Substitutions in a minibinder against a DNA-binding protein

The target, a DNA-binding protein or one domain of it: MGKIQQMTSELNQTLHSNTYQFEIDTEDFVFGFKSTIRKRTKDLAKALKLEQKITKDCGRFLSDTVRIVSVRIYKNSELRKELRAEKK

The starting binder, 94 residues long: SAAERAQQRFLDAVADNDPREAARALRRFLRLALGPRNADEMVSAFSEEVERNGGSAVRGAKGFSERMKRAGLLPDSIYAIFKLFVEINEDDNQ

This is the structural model for those sequences.
Amino acid sequence: MGKIQQMTSELNQTLHSNTYQFEIDTEDFVFGFKSTIRKRTKDLAKALKLEQKITKDCGRFLSDTVRIVSVRIYKNSELRKELRAEKK
Amino acid sequence: SAAERAQQRFLDAVADNDPREAARALRRFLRLALGPRNADEMVSAFSEEVERNGGSAVRGAKGFSERMKRAGLLPDSIYAIFKLFVEINEDDNQ
């Protein structure tokens, strides 16, 4: 009984844990390079902090020639938010 | 382009903490984007930084990027991408 109940609880926690994924698209206008920075975490507090940061930074220039052009946020592989920088 | 794919493979390998794959992808990226002349030296610097940081690919990429920027071997545009990548991924190592 104790081992079975413990194993069931551990399985339920694993099945109900959330995975947060982030994709940040950058473009380098000098080389014409496009890159995607990816981050994965199960930590809700870290995910909320990162969401605030990349939402604020969408459209921001990282250097004279490199810009964040879009961001995507997923929860359990489902797209929950997508922002795109306006074309300049 | 082949250089874009190689850069993406490097970033993905670092995020997965796979420094050997990261080093292979970095070599290809550097040869394609910057030419072959300094690629071996730069990949060696990345590998040294990974080892110095206990096998951490993210911390290795941080040290590599800073060293190569100071040495004038890494263009500002490439450094800006690597810097953002490190900022986003470094938080897991604190």

Binder helices 1 and 2 meet target F33, and helix 1 continues along the target strand to R38. Helix 5 covers a hydrophobic patch including target I24, I37, L50, L62, V66 and I68, bordered by charged residues. All structures and binding outcomes here come from computer models, not measurements. Each design is made from, and compared with, the parent sequence, meaning the best so far.

Are I78Q, E87F and D91N together likely to strengthen binding? These helix 5 and loop residues only graze target F31, K53 and K46, respectively. Prediction: No, they probably weaken it greatly. No reliable complex emerges. Losing two acids near target lysines may matter, but no single substitution can be blamed.

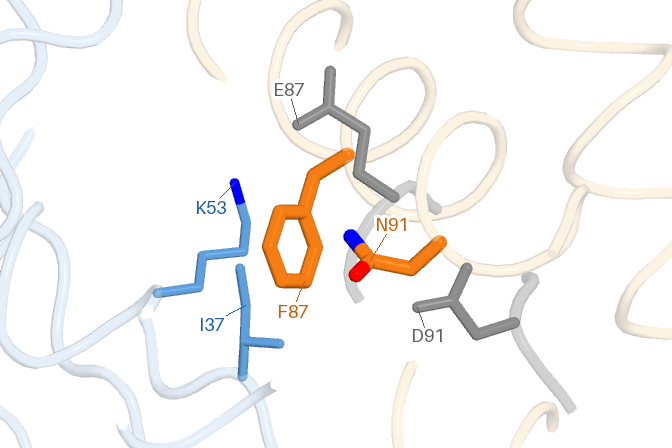
E87F and D91N overlaid on the parent's pose near target I37 and K53, with old side chains gray, new ones orange and target residues blue. The close-ups each come from a single predicted structure, whose polar contacts are dashed; the text follows the consensus of the predictions, so the two can differ.

Where does the E4R, F85H, N89F variant land relative to the parent sequence? Binder E4 rests on target F33 and hydrogen-bonds to the K34 backbone, F85 lies against target I37, and N89 skims target I37, R38 and K39. Prediction: Far below it. R4 contacts only target K34, H85 stays on I37, and F89 meets I37 and K39. New polar contacts form around helix 5, but binder D12 loses its salt bridge to target R38, so a loosened helix 1 may be responsible.

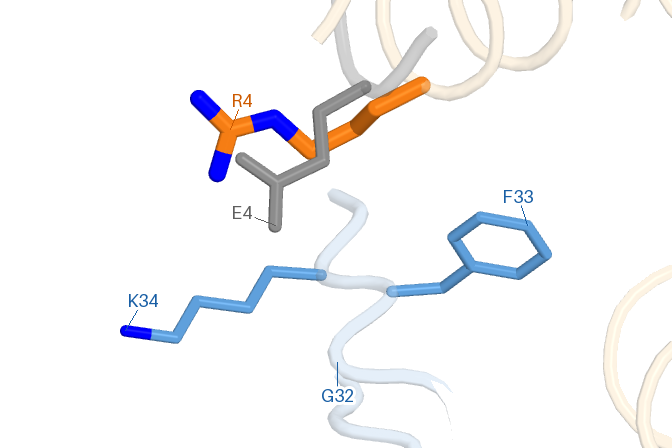
E4R beside target G32, F33 and K34.

Does the A3V, L84H, I88Y variant outperform the parent sequence at binding? Binder A3 touches target F33, L84 sits on target I37, L62 and I68, and I88 on target I24, I37, K39 and L50. Prediction: No, it underperforms badly. The model cannot place it with confidence, perhaps because polar rings fit poorly among these hydrocarbon side chains.

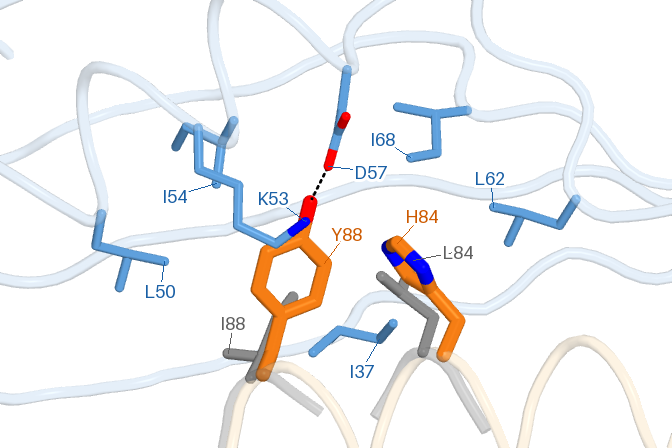
I88Y and L84H among target I37, L50, D57, L62 and I68.

Is I88Q likely to strengthen binding? It changes only the isoleucine nestled against target I24, I37, K39 and L50. Prediction: No, it probably weakens it sharply. The binding mode becomes uncertain. An amide here would plausibly give up water without finding replacement hydrogen bonds.

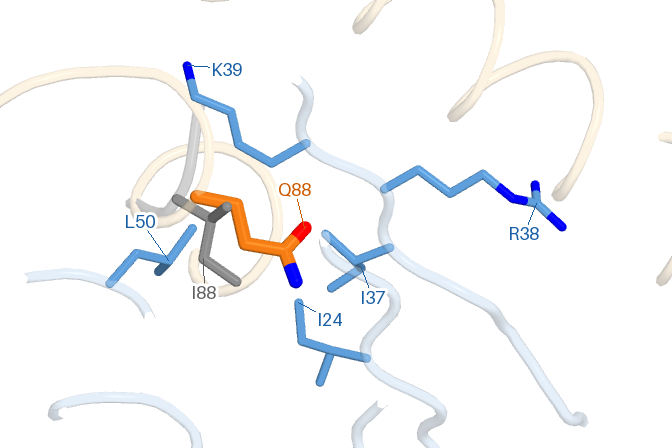
I88Q overlaid on the parent's pose, with target I24, I37, K39 and L50.

Where does the F85Y, E87F, N89D variant land? Binder F85 rests on target I37, while E87 brushes target K53 and N89 brushes target I37 through K39. Prediction: Well below the parent sequence. Y85 and F87 keep similar contacts, and D89 adds a salt bridge to target K39, which leaves the drop unexplained.

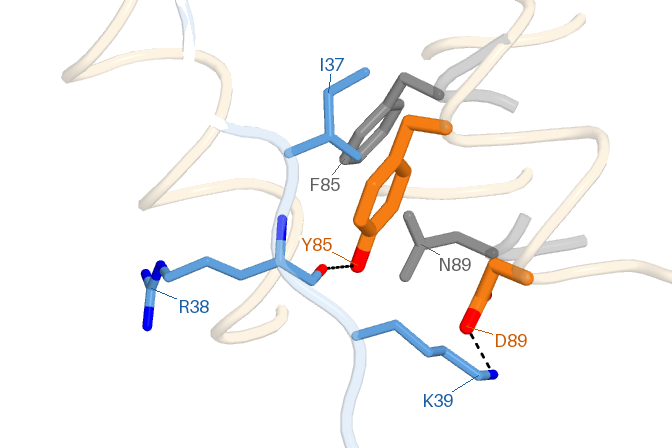
F85Y and N89D beside target I37, R38 and K39.

Does A80M outperform the parent sequence? This helix 5 alanine sits against target L62. Prediction: No, it does much worse. No dependable arrangement is found, suggesting too little room for methionine's long side chain.

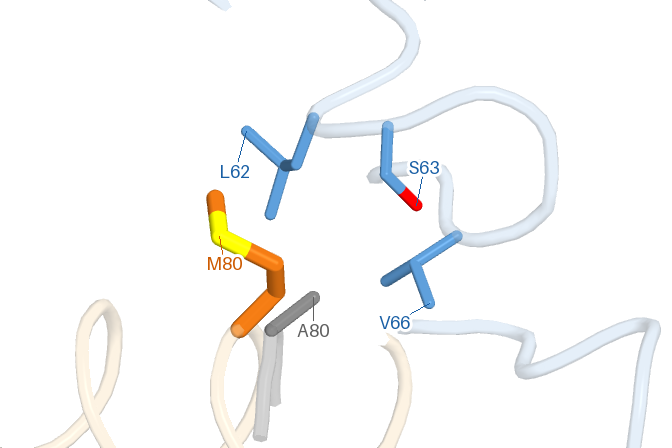
A80M near target L62, S63 and V66.

Is F85L likely to strengthen binding? The binder's ring lies against target I37. Prediction: No, it probably weakens it greatly. The complex is no longer modeled convincingly. Leucine is also hydrophobic, so that property alone seems insufficient here.

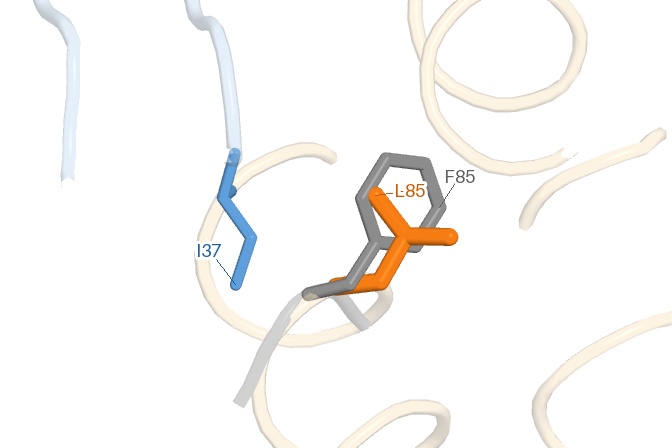
F85L overlaid on the parent's pose beside target I37.

Where does L11M land? This helix 1 leucine makes only glancing contact with target S35 and T36. Prediction: Below the parent sequence. M11 also grazes target I37 and binder Q7 gains contact with target F33, but binder D92 loses its salt bridge to target K46. A small shift of the binder may cost more than it gains.

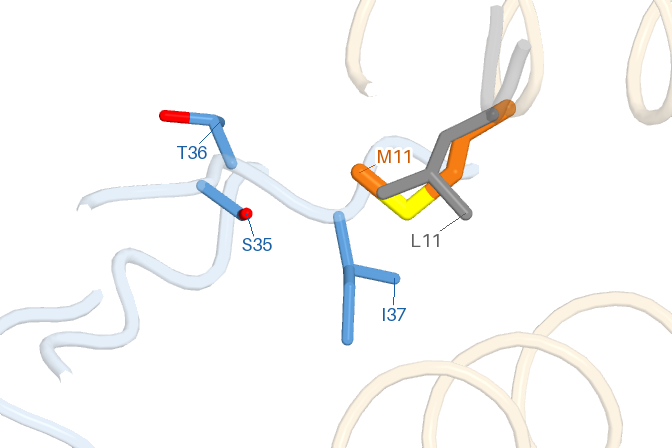
L11M beside target S35, T36 and I37.

Does the E4Q, L84Y, E87L variant outperform the parent sequence? Binder E4 contacts target F33 and the K34 backbone, L84 covers target I37, L62 and I68, and E87 hardly reaches target K53. Prediction: Yes, it outperforms, and becomes the parent sequence. Q4 keeps E4's contacts and also leans on target K34. Y84 retains the hydrophobic contacts while hydrogen-bonding to target D57. Binder L87 and I88 settle against target K53, N89 bonds to the target R38 backbone, and D91 pairs with target K39. Tyrosine may suit a greasy patch with an acidic rim, though the credit cannot be divided from this design alone.

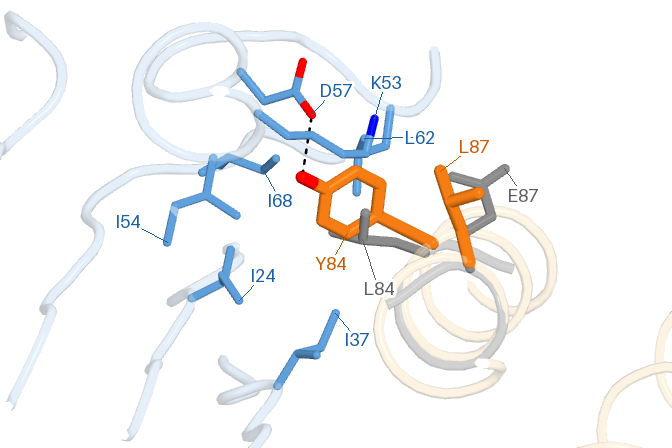
L84Y and E87L with target I37, K53, D57, L62 and I68.

Is Q4S likely to strengthen binding? Binder Q4 lies against target F33 and K34 and bonds to the latter's backbone. Prediction: No, probably neutral, so Q4 stays. Serine scarcely reaches either residue, implying that these contacts contribute little.

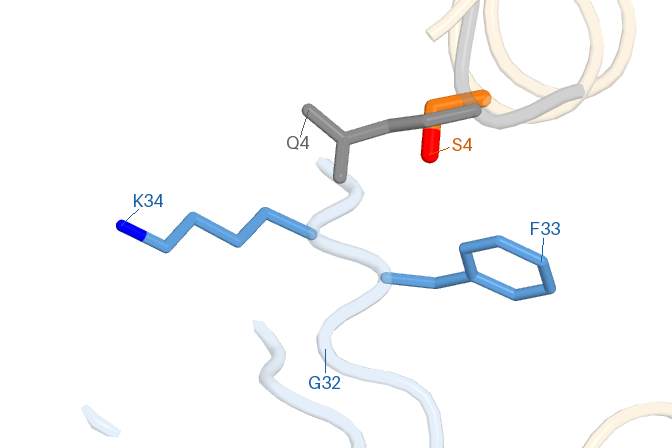
Q4S beside target G32, F33 and K34.

Where does F29M land? This helix 2 ring presses against target F33. Prediction: Far below the parent sequence. M29 holds no lasting contact with the target. Flexible methionine apparently cannot replace the packing of one aromatic ring on another.

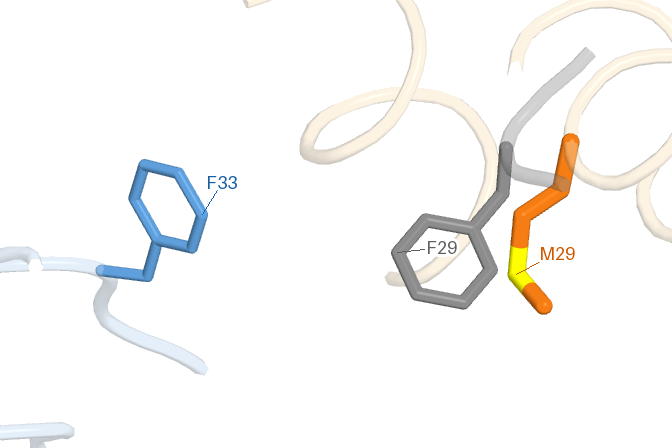
F29M beside target F33.

Does the L11I, D12M, F85Y variant outperform the parent sequence? Binder L11 skims target S35 and T36, D12 forms a salt bridge with target R38, and F85 rests on target I37. Prediction: No, it falls far short. Its placement is unreliable. Removing the charge that pairs with R38 is one possible cause, but it is not isolated.

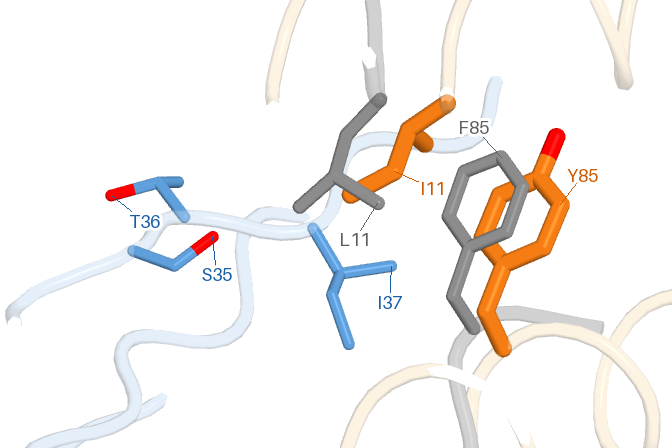
F85Y and L11I near target S35, T36 and I37.

Is Y84F likely to strengthen binding? Binder Y84 covers target I37, L62 and I68 and hydrogen-bonds to target D57. Prediction: No, it probably weakens it. F84 keeps the hydrophobic contacts and adds target I24, but loses D57. Binder I88 also slips off target L50 and K53, and N89 loses its bond to the target R38 backbone. Only the hydroxyl is removed, so it likely helps seat helix 5.

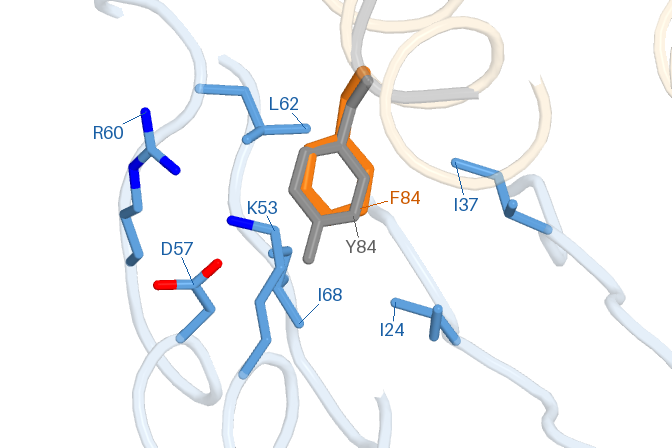
Y84F among target I24, I37, D57, L62 and I68.

Where does F85Q land? Binder F85 still lies against target I37. Prediction: Above the parent sequence, which it replaces. Q85 also rests on I37, so the contacts do not explain the gain. Glutamine may combine packing with a tip comfortable in water, which leucine, tried in the earlier parent, lacks.

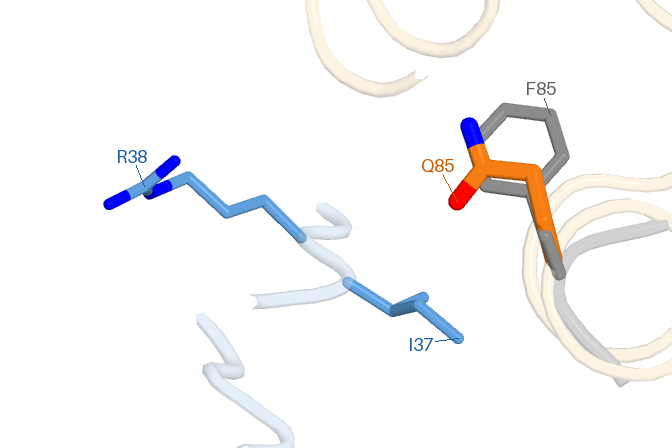
F85Q beside target I37 and R38.

Does the Q7Y, A15Q, D76S variant outperform the parent sequence? Binder Q7 hydrogen-bonds to target S35, while A15 and D76 lightly touch target R38 and S63, respectively. Prediction: No, it underperforms by a wide margin. No trustworthy complex results. Tyrosine may be too bulky to preserve the S35 bond, although either other substitution could contribute.

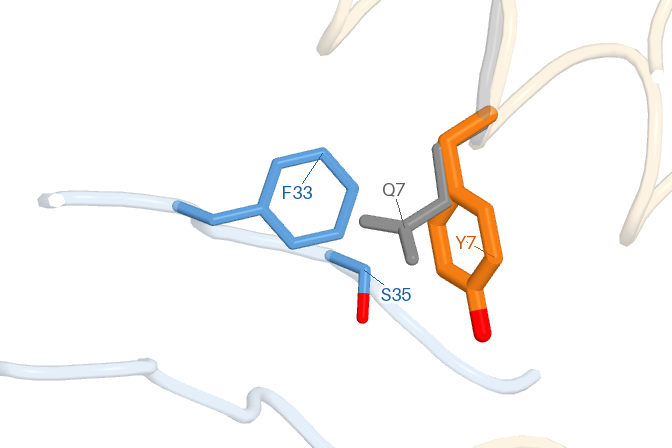
Q7Y near target F33 and S35.

Is Y84D likely to strengthen binding? The binder's tyrosine spans target I37, L62, I68 and D57. Prediction: No, it probably weakens it severely. The model settles on no clear binding mode. Aspartate would leave the hydrophobic patch uncovered and bring negative charge near D57.

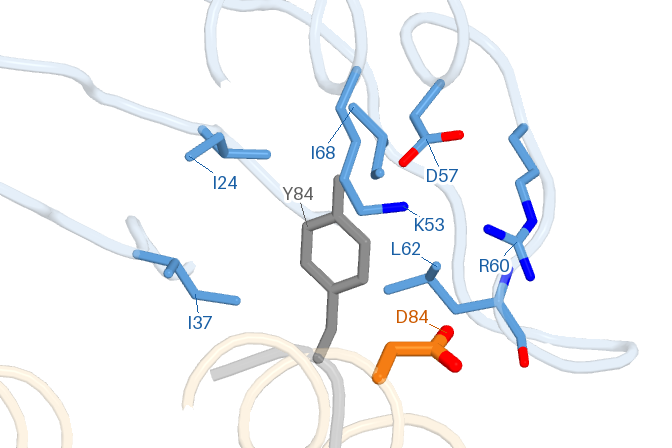
Y84D overlaid on the parent's pose, with target I37, D57, L62 and I68.

Where does I81P land? This helix 5 isoleucine contacts target D28 and V66. Prediction: Far below the parent sequence. Its position on the target becomes doubtful. Proline lacks the backbone hydrogen a helix needs, so it probably distorts helix 5 as well as removing packing.

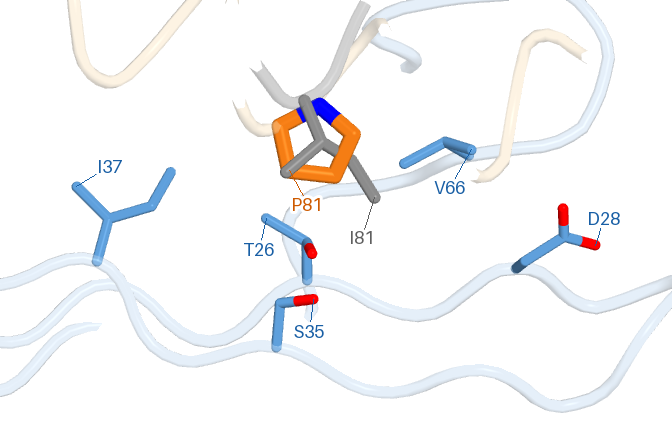
I81P near target T26, D28, I37 and V66.

Does A33V outperform the parent sequence? Binder A33, in helix 2, touches target F33. Prediction: No, they perform alike, and alanine stays. V33 also reaches target F31, but binder L34 loses its contact with that ring, so the changes may cancel.

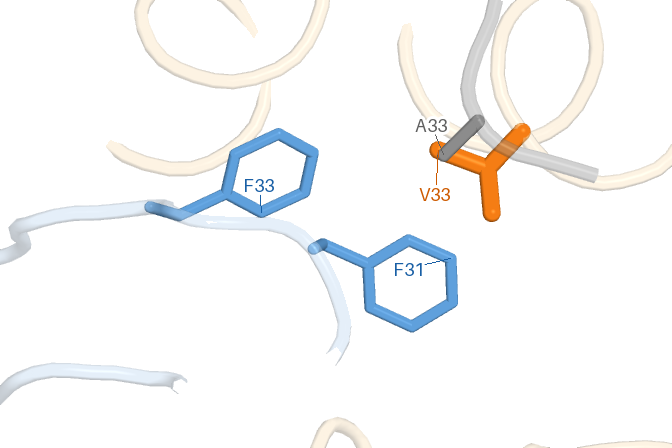
A33V beside target F31 and F33.

Is Y84K likely to strengthen binding? Binder Y84 sets its ring on target I37, L62 and I68 and its hydroxyl at target D57. Prediction: No, it probably weakens it greatly. No credible complex is obtained. Lysine could in principle pair with D57, but a flexible, charged chain likely fills this patch poorly.

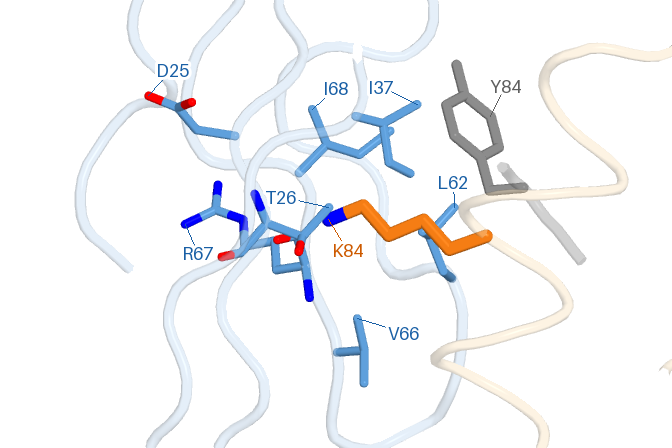
Y84K overlaid on the parent's pose, with target I37, L62, V66 and I68.

The best design carries E4Q, L84Y, F85Q and E87L. Its interface is modeled with confidence, and it is predicted to bind far better than the starting binder.

Its sequence: SAAQRAQQRFLDAVADNDPREAARALRRFLRLALGPRNADEMVSAFSEEVERNGGSAVRGAKGFSERMKRAGLLPDSIYAIFKYQVLINEDDNQ

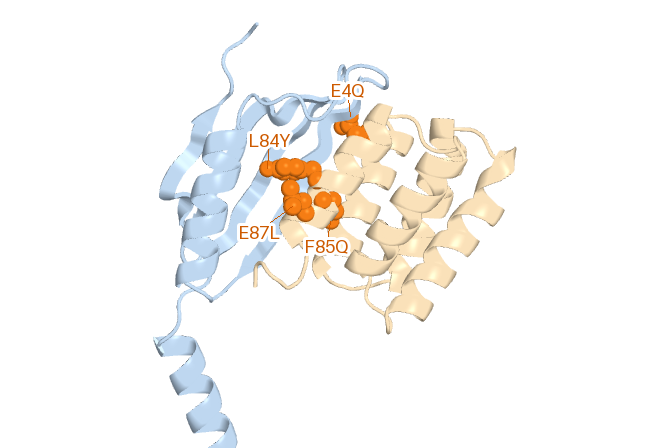
The final complex, with the target pale blue, the binder pale orange and side chains that differ from the start as orange spheres.

What does this target want from a binder? The predictions favor an intact helix 5 across the hydrophobic patch, with small alanine at 80, isoleucine at 81 and 88, and tyrosine at 84, whose ring covers target I37, L62 and I68 while its hydroxyl reaches D57. Glutamine is favored at binder position 85. Leucine at 87 fits against target K53, although it is never tested alone.

At the other end, they favor binder F29 against target F33 and leucine over methionine at 11. The best design also keeps Q7, Q8 and D12 paired with target S35, T36 and R38, though their individual worth is untested. Binder position 4 tolerates glutamine or serine, and 33 alanine or valine. The predictions argue against charge at 84, a polar amide at 88, a long side chain at 80, proline at 81, leucine at 85 and methionine at 29, and against assuming that an added contact means a better design.